Researcher: The target is a bacterial DUF190 domain-containing protein. Its site is mostly strands, bordered by loops and a helix.

The target sequence is MTTLCVRFFVQEGMRHAGEPIHEWLFQTAREIGIAGGTCFRASAGYGRHGLHEDTFFELAGKLPETVEFFAVEGLIQALLVRVGRAGLRLVYVLHPVTTGVTGNV

The starting 83-residue minibinder is MKKIGLRRVLLAVEVILKSGTIITMPKYMEAYENDTKKELDKKYYKVYLKATKEAEKEYGIKDEDILVVLIYSGNNGHLYFLN

Co-folded model of the target and the binder:
């Protein structure tokens, strides 16, 4: 079984279905059975993604956020399907990870 | 406007490639205690430019390979859930 990390690139203040987009992502992941997730807020962000590069930078006063989840591939794929079916066009990256707990031999 | 409280601020810069590779670079910038947001944003932009130049010089990474560059300072917030 492959464990994946997915990172979505969003901004604070982006909303979906009446709530901040990181809250929507958290709730959706919870419904799918993903064990947890983290939202990190950056001080600045630069790049081309989404519909327009200037859309990312045009939201002055809004900080970039990344929303990150770790789960087996099937759950991450289910999350991506749900995001797409919600009509959201989020830029993301995926990469495999190895996880563990120290002290288990 | 009088500038006070000059200090060196440690930044974590993430250069994230379209491939999914993440390169993390420590950077410093000088900032005054009373810098405005606009002044800080200009300084962040200069750090971004240095990071992309370093990525090209040290790793052969071109601008077209880069998905996003994120800069974190010491007061960045985070939120999480546990299921």
């Amino acid at each position: 079984m492959t464990t994946l990390c997915v990172r979505f690139f969003v901004q604070e203040g982006m909303r979906h279905a009446g709530e901040p987009i990181h809250e929507w992502l958290f709730q959706t992941a919870r419904e799918i059975g993903i064990a947890g997730g983290t939202c990190f807020r950056a001080s600045a962000g630069y790049g081309r993604h989404g519909l327009h590069e200037d859309t990312f930078f045009e939201l002055a006063g809004k900080l970039p956020e990344t929303v990150e989840f770790f789960a087996v591939e099937g759950l991450i794929q289910a999350l991506l399907v749900r995001v797409g079916r919600a009509g959201l066009r989020l830029v993301y990256v995926l990469h495999p990870v190895t996880t563990g707990v120290t002290g288990n031999v | 406007m009088k500038k006070i409280g000059l200090r060196r601020v440690l930044l974590a810069v993430e250069v994230i490639l379209k491939s999914g590779t993440i390169i993390t670079m420590p950077k410093y910038m000088e900032a005054y205690e009373n810098d405005t947001k606009k002044e800080l944003d200009k300084k962040y932009y200069k750090v971004y430019l240095k990071a992309t130049k370093e990525a090209e010089k040290e790793y052969g990474i071109k601008d077209e390979d880069i998905l996003v560059v994120l800069i974190y300072s010491g007061n960045n917030g985070h939120l999480y859930f546990l299921n």

Modeller: Every structure and binding outcome here comes from computation rather than experiment.

Researcher: The first round is Glu14→Met + Leu67→Arg. Binder Glu14 forms a salt bridge with target Arg7, and binder Leu67 rests against target Phe9 and Val91. Would one anticipate weaker binding than the starting design's?

Modeller: Yes, much weaker binding is anticipated. The variant cannot be placed reliably, but removing a charge pair and putting arginine on a nonpolar patch could both hurt.

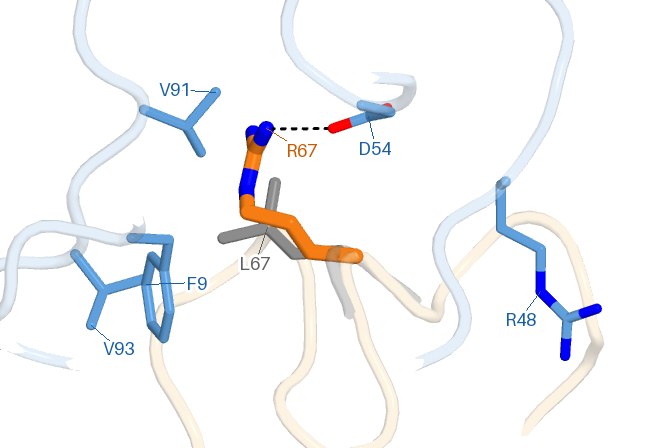
Leu67→Arg is shown with the old side chain gray, the new one orange, and target Phe9, Val91 and Val93 blue. These views use one predicted model apiece and draw its polar contacts as dashes; a bond that most other predictions lack is treated as absent in the text.

Researcher: Binder Tyr72 and Asn76 both contact target Arg41 and Ala42, and the asparagine hydrogen-bonds to target Ser43 and the Arg41 backbone. What happens to affinity with Tyr72→Ser + Asn76→His?

Modeller: Predicted affinity falls. The new contacts are uncertain, though losing the tyrosine ring or the asparagine's bonds may be responsible.

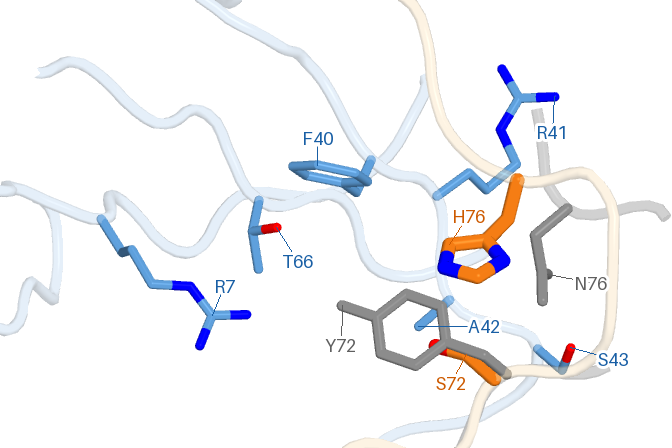
Tyr72→Ser + Asn76→His is shown with target Phe40, Arg41, Ala42 and Ser43.

Researcher: Binder Leu70 lies against target Phe9 and Ala42. Is Leu70→Tyr + Asn76→Arg, replacing that same asparagine, an upgrade?

Modeller: No, it's a predicted downgrade, with no dependable placement. Either larger side chain might fit poorly against the target's strands.

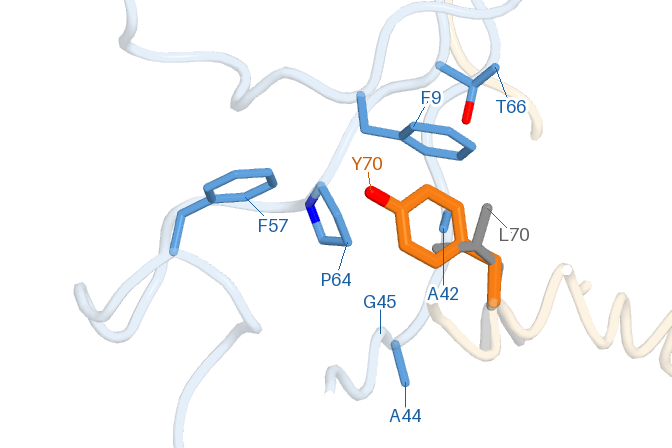
Leu70→Tyr is shown with target Phe9, Ala42 and Pro64.

Researcher: Asp41→Met + Asn76→Trp changes the asparagine and a binder helix residue that grazes target Tyr46. Gain, loss or neutral?

Modeller: A large predicted loss. The bound arrangement is again uncertain. Tryptophan may be too bulky for this loop, but its effect isn't isolated.

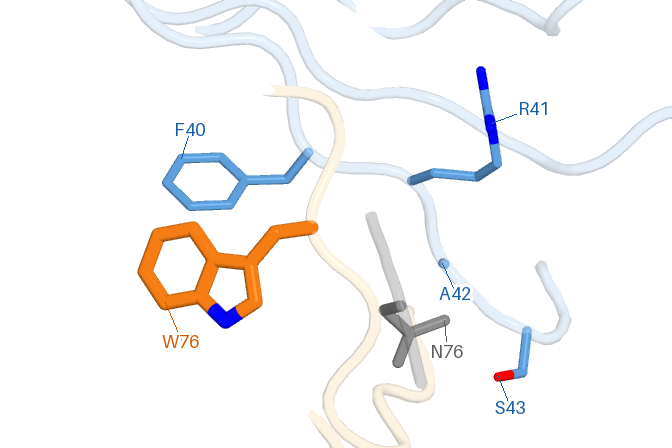
Asn76→Trp is laid onto the earlier design's pose, beside target Phe40, Arg41, Ala42 and Ser43.

Researcher: Binder Tyr72 covers target Arg41 and Ala42, while binder Tyr80 only brushes target Phe26, Gly37 and Thr38. Does Tyr72→Phe + Tyr80→Ser enhance affinity?

Modeller: Yes, predicted affinity is enhanced, and this becomes the running best. Both positions keep their contacts, and binder His78 now meets target Thr38. The ring at 72 seems sufficient without its hydroxyl, and a smaller residue at 80 may let its strand settle.

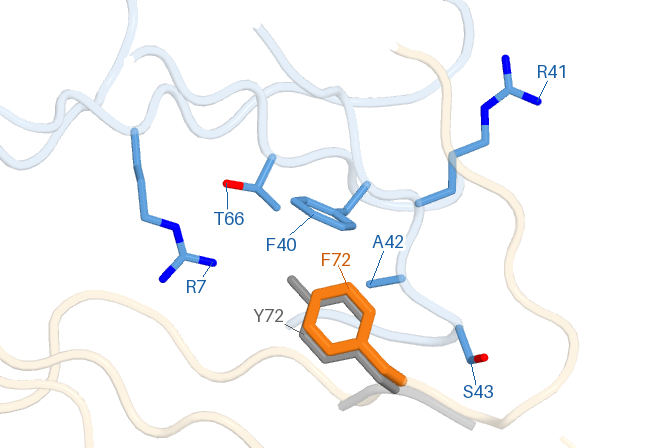
Tyr72→Phe is shown with target Phe40, Arg41 and Ala42.

Researcher: Next is Asp41→Asn + Asn76→Gln + Phe81→Gln + Leu82→Tyr. The first two sit by target Tyr46 and Arg41 to Ser43, respectively. Binder Phe81 occupies a patch including target Phe26, Arg30, Gly37 and Phe69, while binder Leu82 skims target Ala35 and Gly36. Would one anticipate weaker binding?

Modeller: No, one would anticipate better binding, and all four carry forward. Binder Tyr82 takes over the patch and the backbone pairing with target Gly37, adding a hydrogen bond to the target's Ile34 backbone. Binder Ser80 pairs with target Cys39, and binder Gln76 keeps the bond to target Ser43. The binder's Asn41 and Gln81 make only light contact, and its Leu79 and Asn83 lose some contacts. The strand appears to shift and seat a ring that can also hydrogen-bond, though no substitution earns sole credit.

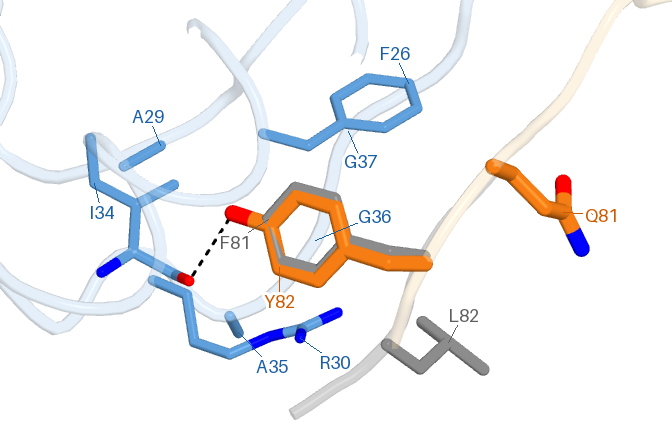
Phe81→Gln + Leu82→Tyr is shown with target Phe26, Arg30, Ile34 and Gly37.

Researcher: Binder Ile16 touches target Phe9, binder Lys37 grazes target Gly61, and binder Ser73 hydrogen-bonds to target Ser43. What happens to affinity with Ile16→Thr + Lys37→Arg + Ser73→Pro?

Modeller: Predicted affinity rises, giving a new running best. The threonine contacts target Phe9 and Val93, the arginine brushes target Leu63, and the proline gives up the Ser43 bonds. Binder Phe72 reaches target Phe40 and binder Gln81 bonds to target Thr38, while binder Leu67 leaves Phe9. Proline may restrain the backbone in a shape that helps its neighbours fit.

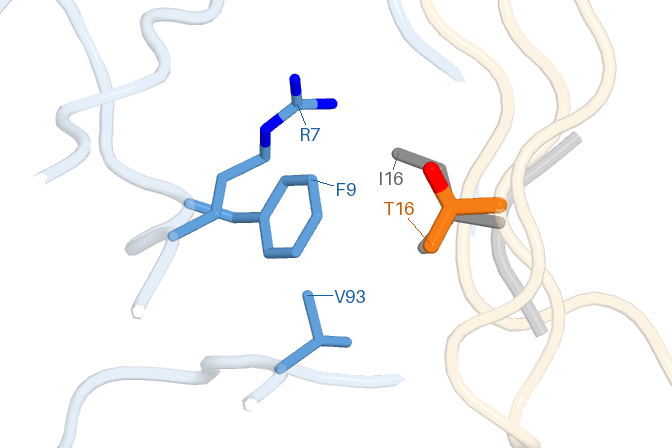
Ile16→Thr is shown with target Arg7, Phe9 and Val93.

Researcher: Binder Pro73 skims target Arg41 and Ser43, binder Ser80 pairs with target Cys39, and binder Tyr82 fills the target's Phe26 patch. Is Pro73→Asn + Ser80→Phe + Tyr82→Lys an upgrade?

Modeller: No, it's a modelled downgrade. Hydrogen bonds to target Ser43 return, but the phenylalanine and lysine settle only against target Phe26. Losing the tyrosine's broad contact and the backbone pairing probably outweighs that recovery.

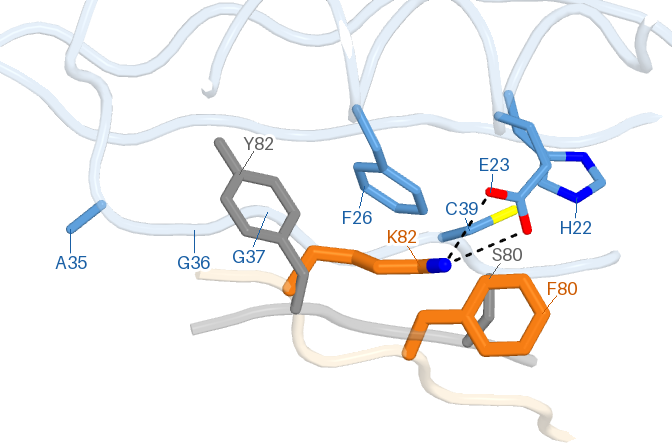
Ser80→Phe + Tyr82→Lys is shown with target His22, Phe26, Gly37 and Cys39.

Researcher: Binder Phe72 spans target Phe40 to Ala42. Binder Leu79 pairs with target Cys39 and contacts Phe40 and Arg41 beside it. Is Phe72→Arg + Leu79→Ser a gain, a loss or neutral?

Modeller: A large computed loss. The arginine touches target Ala42 and bonds to target Thr66, but the serine has no lasting contact, and binder Tyr82 loses part of its hold. This stretch seems to need nonpolar cover.

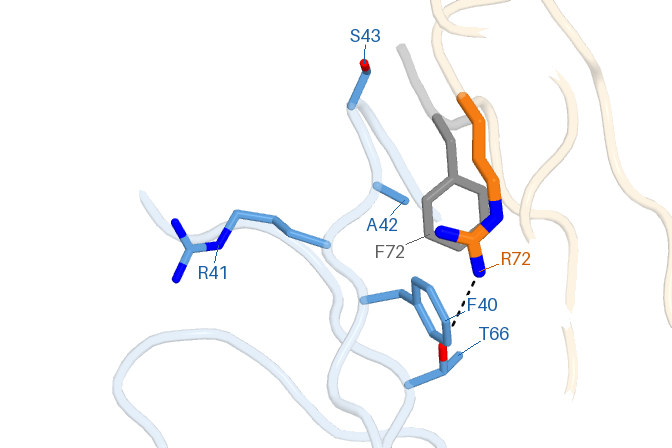
Phe72→Arg is shown with target Phe40, Arg41, Ala42 and Thr66.

Researcher: Binder Gln81 bonds to target Thr38, and binder Tyr82 occupies the target's Phe26 patch. Does Gln81→His + Tyr82→Gly enhance affinity?

Modeller: No, predicted affinity is diminished. Neither new residue keeps a stable contact, and binder Leu79 unpairs from target Cys39. Without the ring, the strand probably loses its anchor.

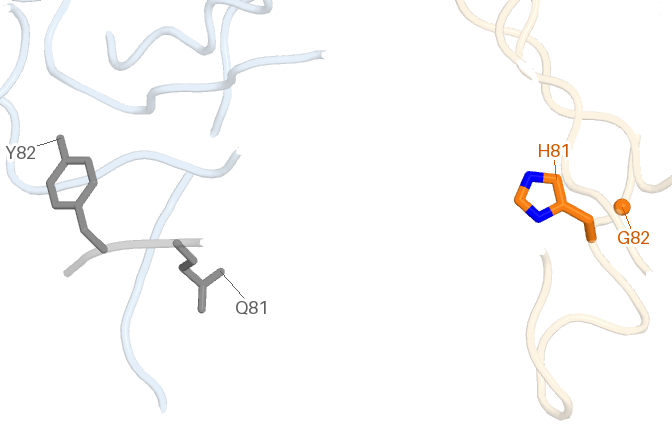
Gln81→His + Tyr82→Gly is shown with the old binder laid onto the new pose and no target residue near enough to draw.

Researcher: Phe72→Tyr + Tyr82→Leu changes the rings lying on target Phe40 and Phe26, respectively. Would one anticipate weaker binding?

Modeller: Yes, much weaker binding is anticipated. Binder Tyr72 retains target Arg41 and Ala42 but loses Phe40. Binder Leu82 reaches only target Thr38, and binder Ser80 unpairs from target Cys39. Being nonpolar may not be enough at 82, although the hydroxyl at 72 could contribute too.

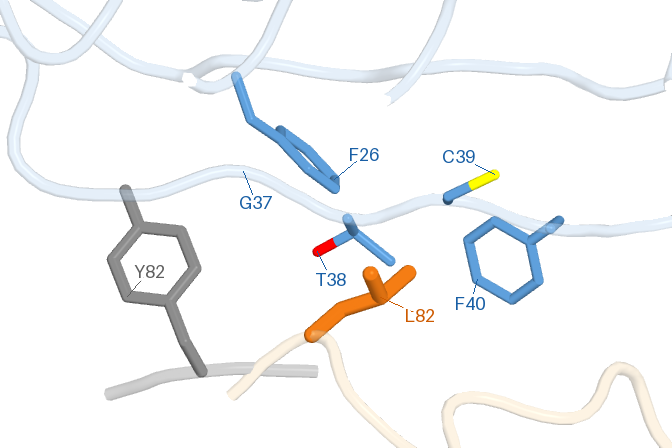
Tyr82→Leu is shown with the old binder laid onto the new pose, beside target Phe26, Gly37 and Thr38.

Researcher: Binder Tyr45 contacts target Tyr46 and makes a backbone hydrogen bond to it, while binder Val68 touches target Phe9. What happens to affinity with Tyr45→Phe + Val68→Met?

Modeller: Predicted affinity holds about steady, so neither is kept. The phenylalanine preserves both interactions, suggesting the hydroxyl is dispensable. The methionine adds target Gly47 and Phe57, without evident benefit.

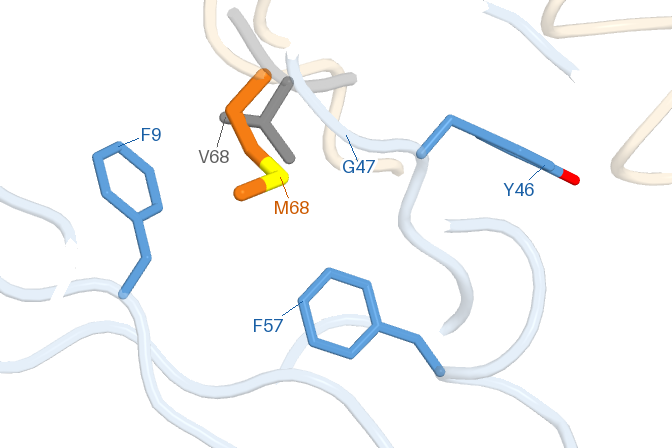
Val68→Met is shown with target Phe9, Gly47 and Phe57.

Researcher: Binder Ile66 has no lasting target contact, while binder Phe72 covers target Phe40 to Ala42. Is Ile66→Leu + Phe72→Asn an upgrade?

Modeller: No, it's a predicted downgrade. The leucine reaches target Arg48 and binder Gln76 meets target Phe40, but the asparagine merely brushes target Ala42 and Ser43. A small amide probably cannot replace the ring's surface.

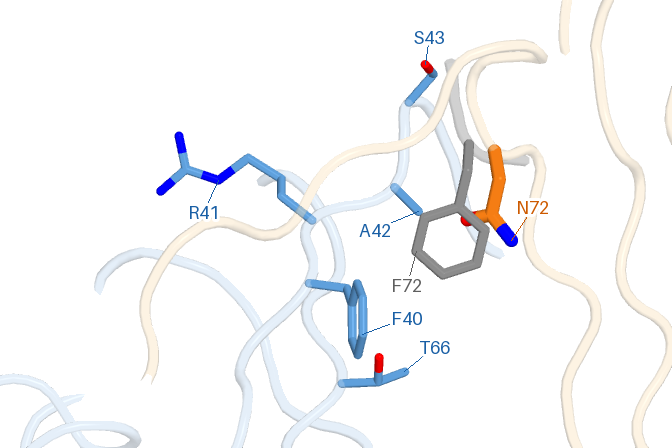
Phe72→Asn is shown with target Phe40, Ala42 and Ser43.

Researcher: Binder Val69 and Ser80 pair through their backbones with target Tyr46 and Cys39, respectively. Is Val69→Ile + Ser80→Ile a gain, a loss or neutral?

Modeller: A large predicted loss. Binder Ile69 keeps its pairing, but Ile80 disengages, and the binder's His78 and Leu79 lose contacts too. That suggests a bulky, branched residue at 80 disturbs the strand.

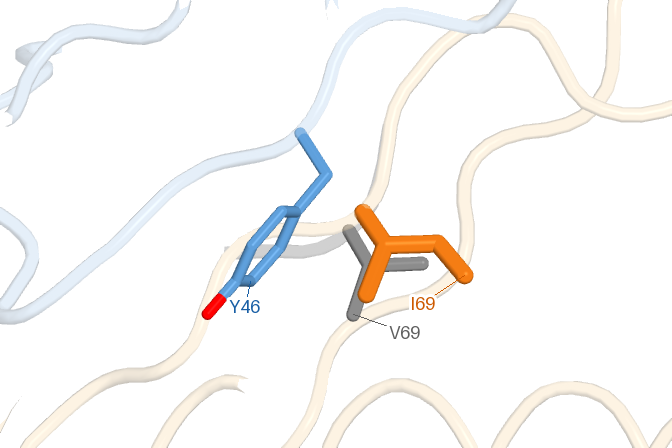
Val69→Ile is shown with target Tyr46.

Researcher: Binder Leu10 makes no consistent target contact, and binder His78 rests against target Thr38 and Phe40. Does Leu10→Pro + His78→Ala enhance affinity?

Modeller: Yes, modelled affinity is enhanced, making this the running best. The proline stays unengaged, the alanine retains only target Phe40, and binder Gln81 loses its bond to target Thr38. These contacts don't explain the improvement.

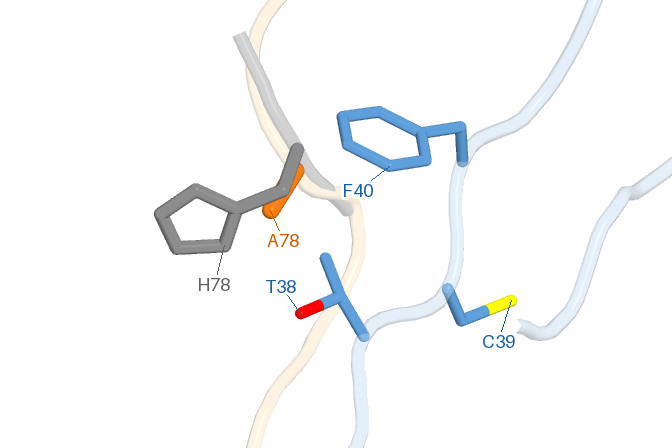
His78→Ala is shown with target Thr38, Cys39 and Phe40.

Researcher: Binder Pro26 has no stable target contact, while binder Ser80 now bonds to target His22 as well as Cys39. Would one anticipate weaker binding from Pro26→Ala + Ser80→Leu?

Modeller: Yes, weaker binding is anticipated. The alanine gains no contact, and the leucine keeps the backbone pairing but loses the bond to target His22. Serine's hydroxyl likely matters, though replacing proline could also affect the fold.

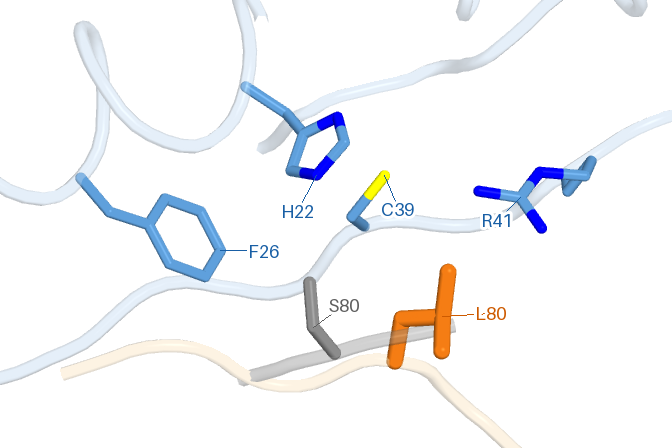
Ser80→Leu is shown with target His22, Phe26 and Cys39.

Researcher: Binder Leu70 sits among target Phe9, Ala42 and Pro64, and binder Ala78 touches target Phe40. What happens to affinity with Leu70→Asn + Ala78→Leu?

Modeller: Predicted affinity falls. The new leucine keeps target Phe40 and binder Gly77 pairs with target Arg41, but the asparagine loses target Phe9, and binder Glu14's salt bridge to target Arg7 breaks. A polar amide probably suits the nonpolar surroundings at 70 poorly.

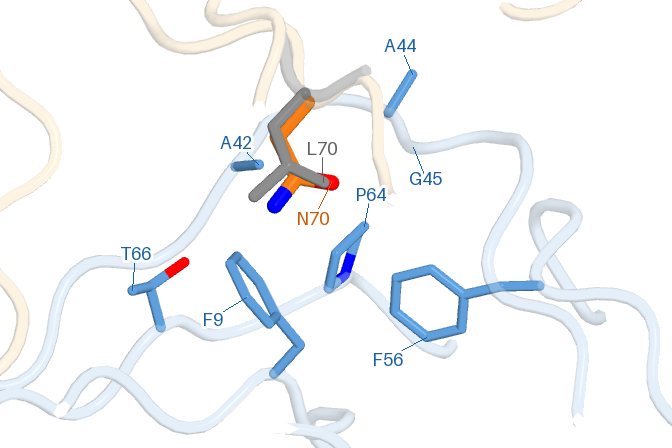
Leu70→Asn is shown with target Phe9, Ala42 and Pro64.

Researcher: Which design is best overall?

Modeller: The one from the Leu10→Pro + His78→Ala round, predicted to bind far better than the start. It also carries Ile16→Thr + Lys37→Arg + Asp41→Asn + Tyr72→Phe + Ser73→Pro + Asn76→Gln + Tyr80→Ser + Phe81→Gln + Leu82→Tyr.

Its sequence is MKKIGLRRVPLAVEVTLKSGTIITMPKYMEAYENDTRKELNKKYYKVYLKATKEAEKEYGIKDEDILVVLIFPGNQGALSQYN

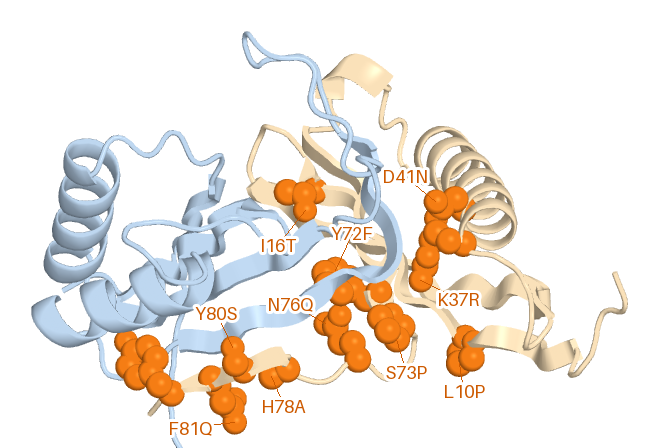
The whole final complex shows the target in pale blue, the binder in pale orange, and side chains that differ from the start as orange spheres.

Researcher: What does this target want from a binder?

Modeller: The predictions favor two binder strands pairing with the target's backbone: positions 69 and 71 with target Tyr46, Ser43 and Ala44, and positions 79, 80 and 82 with target Cys39 and Gly37.

Along those strands, they favor tyrosine at 82 for the target's Phe26 patch, serine at 80 by target His22, phenylalanine at 72 over target Phe40 to Ala42, and leucines at 70 and 79. Around them, binder Glu14 complements target Arg7, and the binder helix presents rings at 45 and 48 to target Tyr46.

Because the substitutions came in groups, individual preferences remain inferences. With that caution, the predictions argue against bulk at binder position 80, losing the ring at 72 or 82, polar replacements at 70 or 79, rings or arginine at 76, and removing the salt bridge while adding a charge at 67.